Mutating a minibinder against a Lactobacillales acylphosphatase

An arginine at the start of a helix is the landmark of this site on the target, an acylphosphatase from Lactobacillales. In this enzyme family, that arginine and the loop leading up to it cradle the substrate's phosphate. All structures and binding effects described here came from prediction, not measurement.

The target sequence was: MKHLSINVDGLVQGVGFRYSTLQVAVELGVTGTVRNELDGSVSIEAEAPQKELYIFLNRVKSSPSPFGKVRKLDYTFSDDLQHYKKFTVIG

The starting binder, a helical design of 90 residues, was: GEENLSLEERIERAVERFIRENPNLSPEIREYLENRREFKSFLKSRIRALASREERFRIFEGFLKMLEKALKKGESPEKIRLGMEDYLGN

The two are predicted to dock like this:
């Protein structure tokens, strides 16, 4: 189990990005959160085994919404687990 | 032809067609779709400033397709509201 923190810039708000990210997370068994940030970016916190997190990261990089455009993505893995019980859109 | 329709007019036509094709919509969803203020907000939102006029219409069509799919699956009202907020900027 690892923790993955992602921040995504681009055309990522108002295009179904968070909704589509939730769908991908459920498909992969990833728990965590996704939120829109005031600066126009989207922040994701994700927990799963490392293999599933790499799959998840690649799906986010390519934009899970067909209408989104990811121009920049920053991410960090860590062992500091929050122990999320489900994947939740929090804002 | 349709090349002379404004983005707002194209959205209005798409909503009218959706309502006609889905006559058993809940009152909440019907009221939301008929609310011109929501579509005006969608049209003016700076969240989509980088999207072209045609891309904005496709995003709106994507919302209607998501909504139709969610209704057919019997998706919870909470998830439907989330999808509406995330596609339309609310």
């Amino acid at each position: 189990m690892k923790h993955l923190s992602i921040n995504v810039d681009g055309l990522v708000q108002g295009v179904g990005f968070r909704y589509s990210t939730l769908q991908v997370a459920v498909e992969l068994g990833v728990t965590g959160t996704v939120r829109n940030e005031l600066d126009g970016s989207v922040s994701i916190e994700a927990e799963a085994p490392q293999k599933e997190l790499y799959i998840f990261l690649n799906r986010v990089k390519s934009s899970p919404s067909p209408f989104g455009k990811v121009r920049k993505l920053d991410y960090t893995f860590s062992d500091d687990l929050q122990h999320y019980k489900k994947f939740t859109v929090i804002g | 032809g349709e090349e002379n329709l404004s983005l707002e007019e194209r959205i209005e036509r798409a909503v009218e067609r959706f309502i006609r094709e889905n006559p058993n919509l809940s009152p909440e969803i019907r009221e939301y779709l008929e609310n011109r203020r929501e579509f005006k907000s969608f049209l003016k939102s700076r969240i989509r400033a980088l999207a072209s006029r045609e891309e904005r219409f496709r995003i709106f069509e994507g919302f209607l397709k998501m909504l139709e799919k969610a209704l057919k699956k019997g998706e919870s009202p909470e998830k439907i509201r989330l999808g509406m907020e995330d596609y339309l900027g609310n």

The arginine was the target's R18, and the binder's fifth helix lay against it and the neighboring Y19. The binder's fourth helix faced target residues V15, F67 and K69, while a binder loop ran past the target's Q13 and G14. A script chose the mutations, always in the binder, and each candidate was built on the running best.

The first candidate carried D86H, and one would expect it to bind far more weakly than the starting design. In the fifth helix, D86 had hydrogen-bonded to the target's backbone from V15 through Y19 and formed a salt bridge with R18. With histidine, the binder could not be placed reliably. A bulky ring probably fitted poorly into that tight turn of backbone.

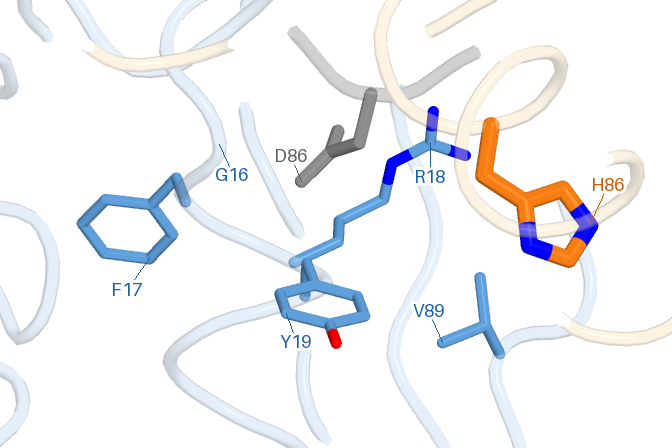
D86H laid onto the earlier design's pose, with the old side chain in gray, the new one in orange and target residues G16, F17, R18, Y19 and V89 in blue. Only one of the repeated predictions is pictured each time, with dashes for its possible hydrogen bonds; a bond that most other predictions lack is treated as absent in the text.

With A51E and I59T, the binder was expected to bind much less tightly. A51, in the loop, had only grazed the target's L11, whereas I59, in the fourth helix, had rested on the target's V15 and F67. No convincing complex emerged. Threonine would cover that greasy patch less well, though the new charge near L11 may have shared the blame.

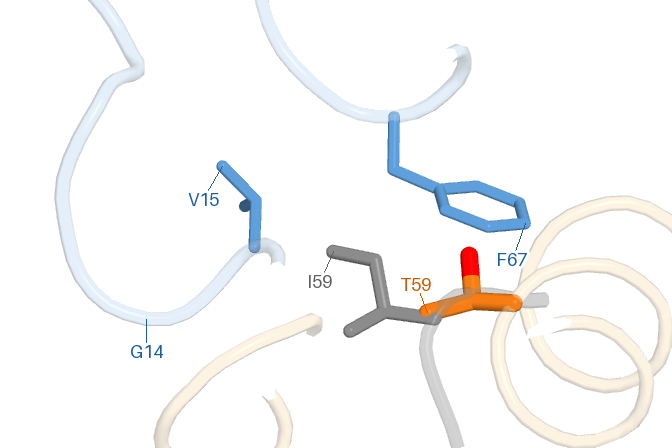
I59T beside target residues G14, V15 and F67.

The L50I candidate was predicted to be a worse binder than the running best. In the loop, L50 had made only glancing contact with the target's R71, yet moving the side chain's branch point left the binding mode uncertain. So faint a contact did not explain the loss.

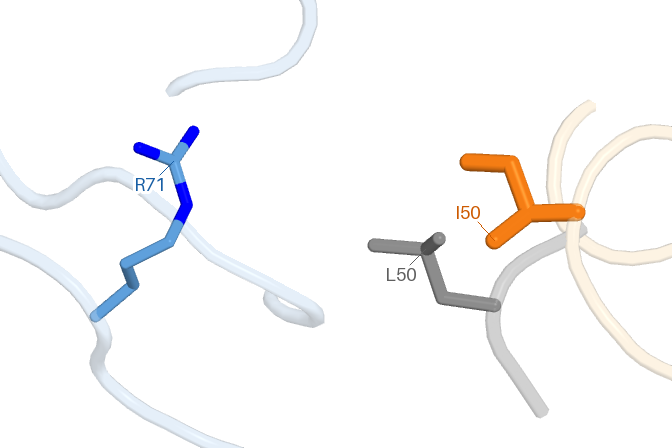
L50I next to the target's R71.

Relative to the running best, R58E with L82Q made a far poorer binder in the prediction. R58, in the fourth helix, had brushed the target's F67, and L82, in the fifth, had nestled against the target's Y19 and V89. The candidate had no dependable pose. I suspected the polar glutamine on that hydrophobic surface, but neither mutation was tested alone.

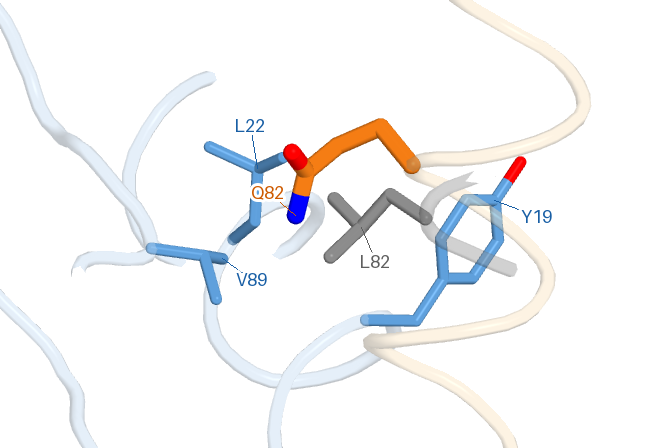
L82Q overlaid on the earlier pose, with target residues Y19, L22 and V89.

Next came M66Y with Y87T, a pair one would expect to weaken binding greatly. M66, in the fourth helix, had leaned on the target's Y19, and Y87, in the fifth, had covered the target's V15, G16 and F67. The new side chains could not be located with confidence. Threonine seemed too short to replace that ring, and tyrosine may have crowded a space that suited flexible methionine.

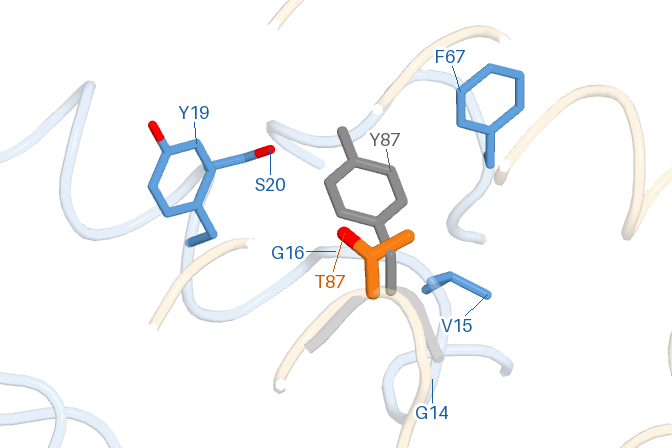
Y87T among target residues including V15, G16 and F67.

With M66F and Y87N, the binder was expected to hold the target far less tightly. Again, no trustworthy arrangement replaced the packing against the target's Y19 and its V15, G16 and F67 patch. Both candidates had put a ring at binder position 66 and a small polar residue at 87, so the two possible causes stayed entangled.

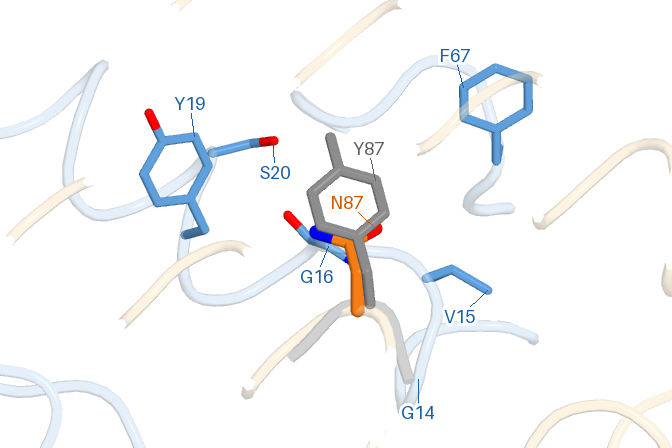
Y87N with nearby target residues, including V15, G16 and F67.

A candidate combining R58Q, I59V, E85Y and D86E was computed to be a much worse binder than the running best, and its placement was unresolved. In the fourth helix, R58 had been peripheral, while valine trimmed a side chain that had met the target's V15 and F67. In the fifth, E85 had lacked a steady partner. D86E kept the charge, but its extra methylene may have pushed the carboxylate out of register with the target's backbone.

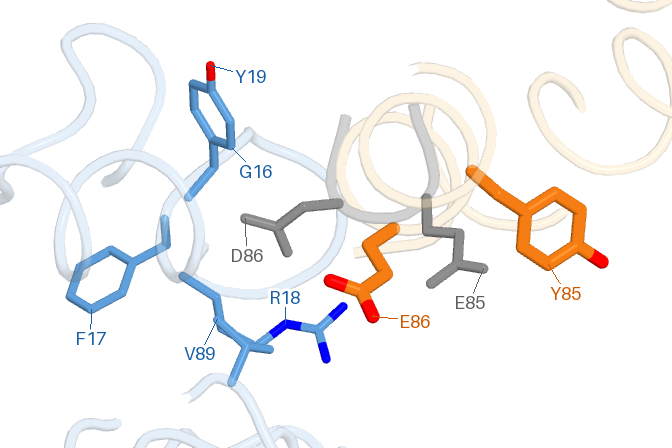
D86E and E85Y superimposed on the earlier pose, with target residues G16 through Y19 and V89.

R48Q together with K79M made the design a poorer predicted binder. From the loop, R48 had hydrogen-bonded to the backbone of the target's G14, while K79, in the fifth helix, had just reached the target's Y19. No clear pose remained. The shorter glutamine might have missed G14, although the pairing left that unproven.

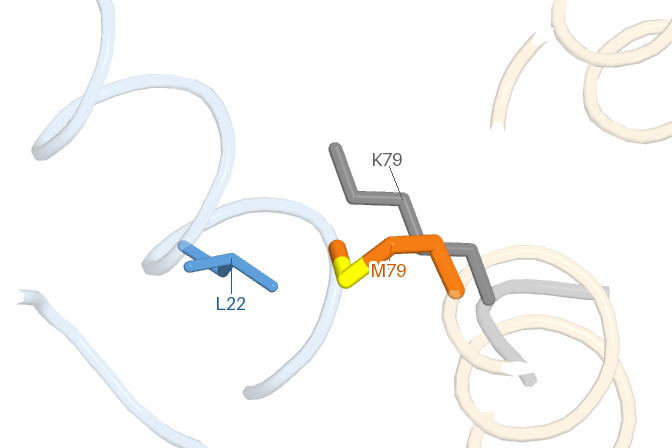
K79M near the target's L22.

One would expect the candidate with I47P, E55S, D86E and Y87L to bind far more weakly than the running best. In the loop, I47 had lain against the target's Q13 and G14, and E55, in the fourth helix, had paired with the target's K69. Proline restricts a backbone, and serine cannot make a salt bridge. With the fifth helix's D86 and Y87 also replaced, no credible complex was found, and no single cause could be picked out.

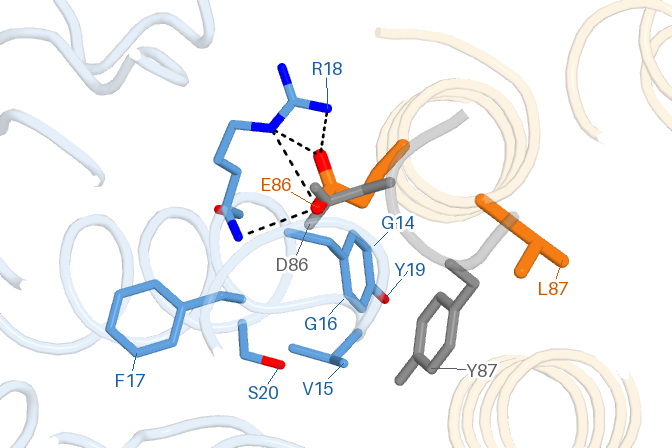
D86E and Y87L along target residues G14 through S20.

With I47T, R58E, K79I and D86S, the binder was expected to bind much more tightly, and this candidate became the running best. In the loop, T47 kept the target's Q13 but let go of G14, and in the fourth helix E58 skimmed the target's F67 as arginine had. In the fifth helix, I79 settled onto the target's Y19, which lysine had hardly reached. S86 gave up the salt bridge and packing with the target's R18 but kept the hydrogen bonds to the backbone from V15 through Y19. The unchanged binder residue E85 also gained a backbone hydrogen bond to R18.

A negative charge at binder position 86 was therefore dispensable in this setting. A small hydroxyl may have satisfied the target's backbone at a lower cost in shed water, and isoleucine offered a hydrophobic partner for the target's tyrosine, but the credit belonged to the set as a whole.

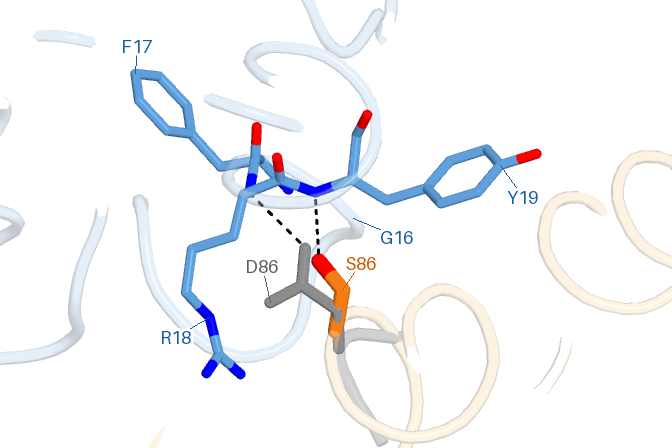
D86S against target residues G16, F17, R18 and Y19.

The candidate bearing T47A, I59L, S86E and Y87T was modelled as a far worse binder than the new running best. T47 had touched the target's Q13, I59 and Y87 had shared its V15 and F67, and S86 had held its backbone. None of these contacts could now be established. A long glutamate in place of serine and the loss of the aromatic ring were both plausible causes.

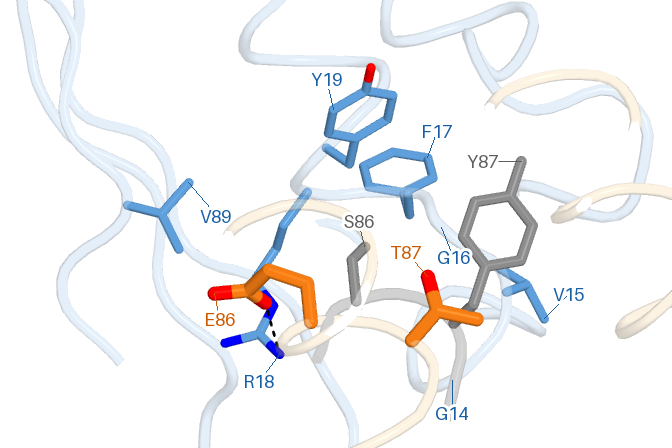
S86E and Y87T with target residues G14 through Y19 and V89.

Relative to the running best, E61L made a better predicted binder, and it was carried forward. Neither glutamate nor leucine at this fourth-helix position had a lasting contact with the target, but the binder's L50 now pressed against the target's L11. The benefit was presumably indirect, perhaps because leucine steadied the binder's own fold.

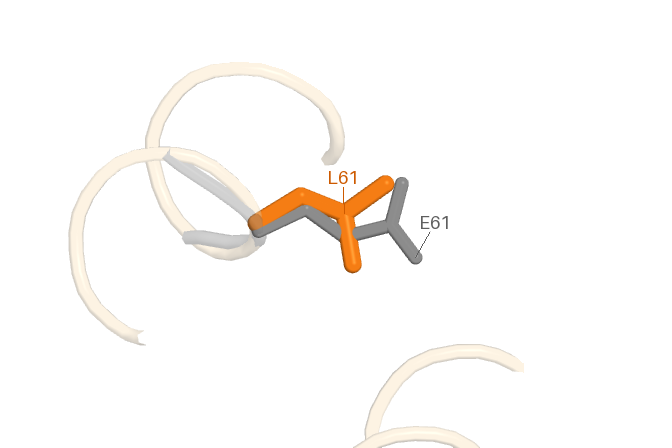
E61L, with no target residue close enough to be drawn.

One would expect the following candidate, L50F, to bind more weakly than the running best. By then the loop's L50 fitted against target residues G10, L11 and R71, whereas phenylalanine retained only a light touch on R71. Both side chains are hydrophobic, so, as with isoleucine earlier, shape appeared to matter.

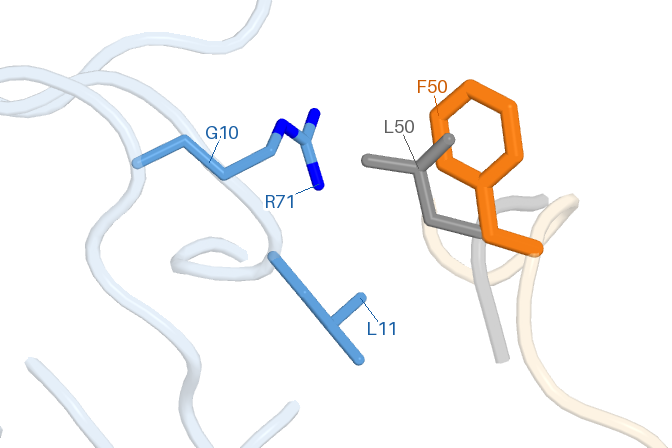
L50F beside target residues G10, L11 and R71.

With A51G and E55K, binding was expected to be much weaker. Glycine in the loop lost alanine's packing against the target's L11. In the fourth helix, the salt bridge to the target's K69 disappeared, leaving K55 merely grazing the target's F67. Elsewhere, the binder's I79 picked up the target's L22 while the binder's T47 came off Q13, which suggested a shifted pose. Repulsion between the lysines and a looser loop could each have contributed.

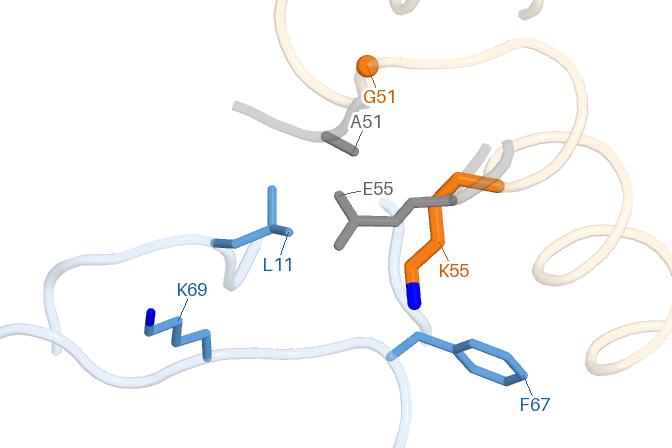
E55K and A51G with target residues L11, F67 and K69.

The candidate with Y32F and T47I was predicted to be a better binder than the running best, and both mutations were kept. Position 32, in the binder's second helix, made no persistent contact with the target before or after. In the loop, restoring isoleucine recovered packing on the target's G14 alongside Q13. That extra nonpolar surface was the visible explanation, though an effect of F32 within the binder could not be excluded.

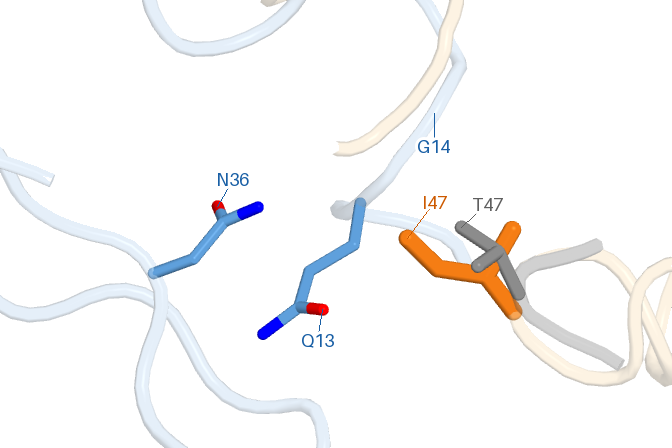
T47I near target residues Q13, G14 and N36.

Relative to that running best, L50D with A70F gave a far poorer binder by prediction, with no well-defined pose. Aspartate put a charge where the loop's leucine had covered the target's G10, L11 and R71, and any attraction to that arginine evidently did not rescue the pair. A70 had sat at the edge of the target's Y19, where a phenylalanine projecting from the fourth helix may have lacked room.

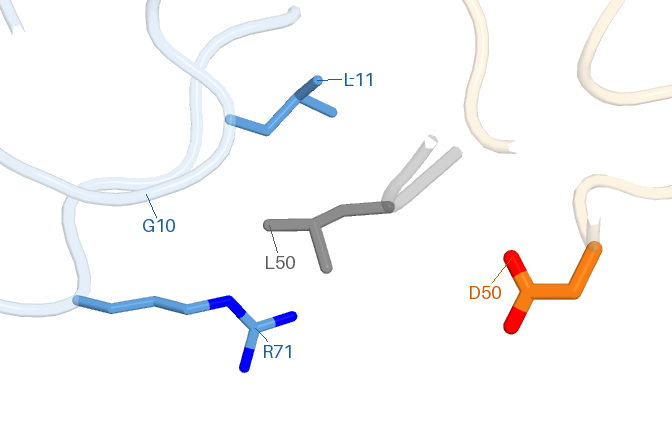
L50D laid onto the earlier pose, with target residues G10, L11 and R71.

For G89R, one would expect much weaker binding than for the running best. G89, in the binder's tail, had lightly touched the target's G14, R18 and N36, and with arginine the complex became uncertain. The bulk, a positive charge near R18 or the loss of glycine's backbone freedom could each have been responsible.

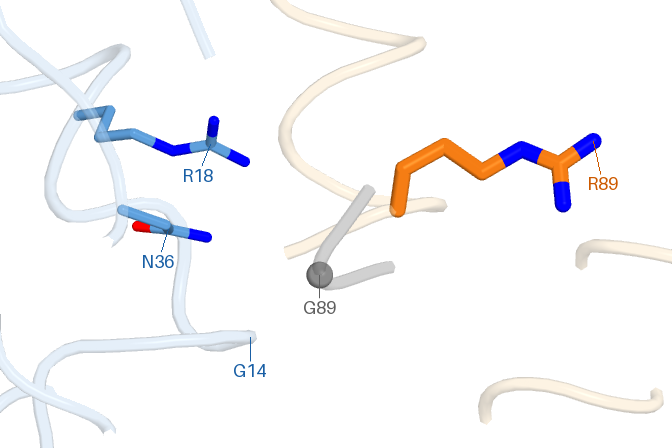
G89R beside target residues G14, R18 and N36.

With L50E, S86D, Y87F and G89E, the binder was expected to bind far less tightly, and it could not be positioned with any certainty. Acidic side chains replaced the loop leucine against the target's L11, the fifth-helix serine against its backbone and the tail glycine near its R18. Position 87 kept its ring but lost its hydroxyl. Since the starting design had accommodated D86, that reversion alone seemed an unlikely explanation for losing the pose.

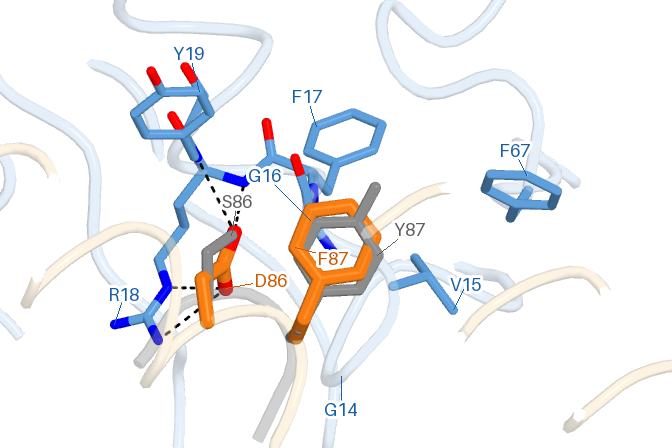
S86D and Y87F with target residues G14 through Y19 and F67.

The candidate with just Y87F and G89E was computed to be a much worse binder than the running best. Y87's packing against the target's V15, G16 and F67 gave way to an undetermined binding mode, even with the binder's L50 and S86 intact. Given the G89R result, I suspected that position 89 had little tolerance for a long side chain of either charge, but the tyrosine hydroxyl may also have mattered.

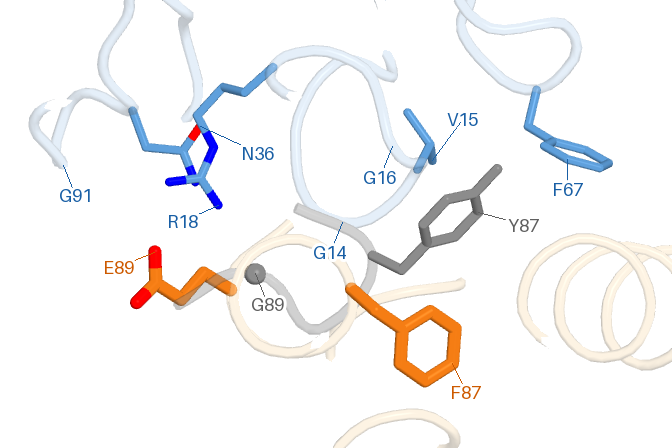
Y87F and G89E overlaid on the earlier pose, with target residues including G14, V15, R18, N36 and F67.

The best design overall was the one reached with Y32F and T47I, and it was predicted to bind far better than the start. It carried Y32F, R58E, E61L, K79I and D86S, with position 47 back at its original isoleucine.

Its sequence was: GEENLSLEERIERAVERFIRENPNLSPEIREFLENRREFKSFLKSRIRALASREERFEIFLGFLKMLEKALKKGESPEIIRLGMESYLGN

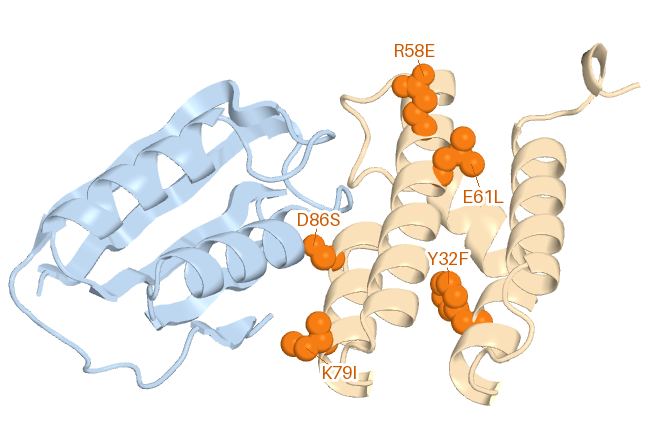
The whole final complex, with the target in pale blue, the binder in pale orange and the side chains that differ from the start as orange spheres.

Taken together, the predictions favored a binder with a compact hydrogen-bonding residue at position 86, set against the target's backbone from V15 through Y19. Serine served in the best design, while histidine and every candidate with glutamate there fared badly. Around it they favored hydrophobic cover, with the binder's I59 and Y87 on the target's V15 and F67, its M66 and I79 on the target's Y19, and its L82 on the target's V89. In the binder's loop, they favored I47 against the target's Q13 and G14, and L50 and A51 against the target's L11. Polar contacts completed the interface, from the binder's R48 to the target's G14, from E55 to the target's K69, and through backbone hydrogen bonds from E85 and N90 to the target's R18.

Most of those preferences rested on combined mutations. The ones isolated in the binder were leucine over isoleucine or phenylalanine at 50, leucine over glutamate at 61 outside the interface, aspartate over histidine at 86, and glycine over arginine at 89. More tentatively, the predictions argued against small or polar replacements at 59, 82 and 87, a positive charge facing the target's K69, and added bulk at 66 and 70 beside the target's Y19.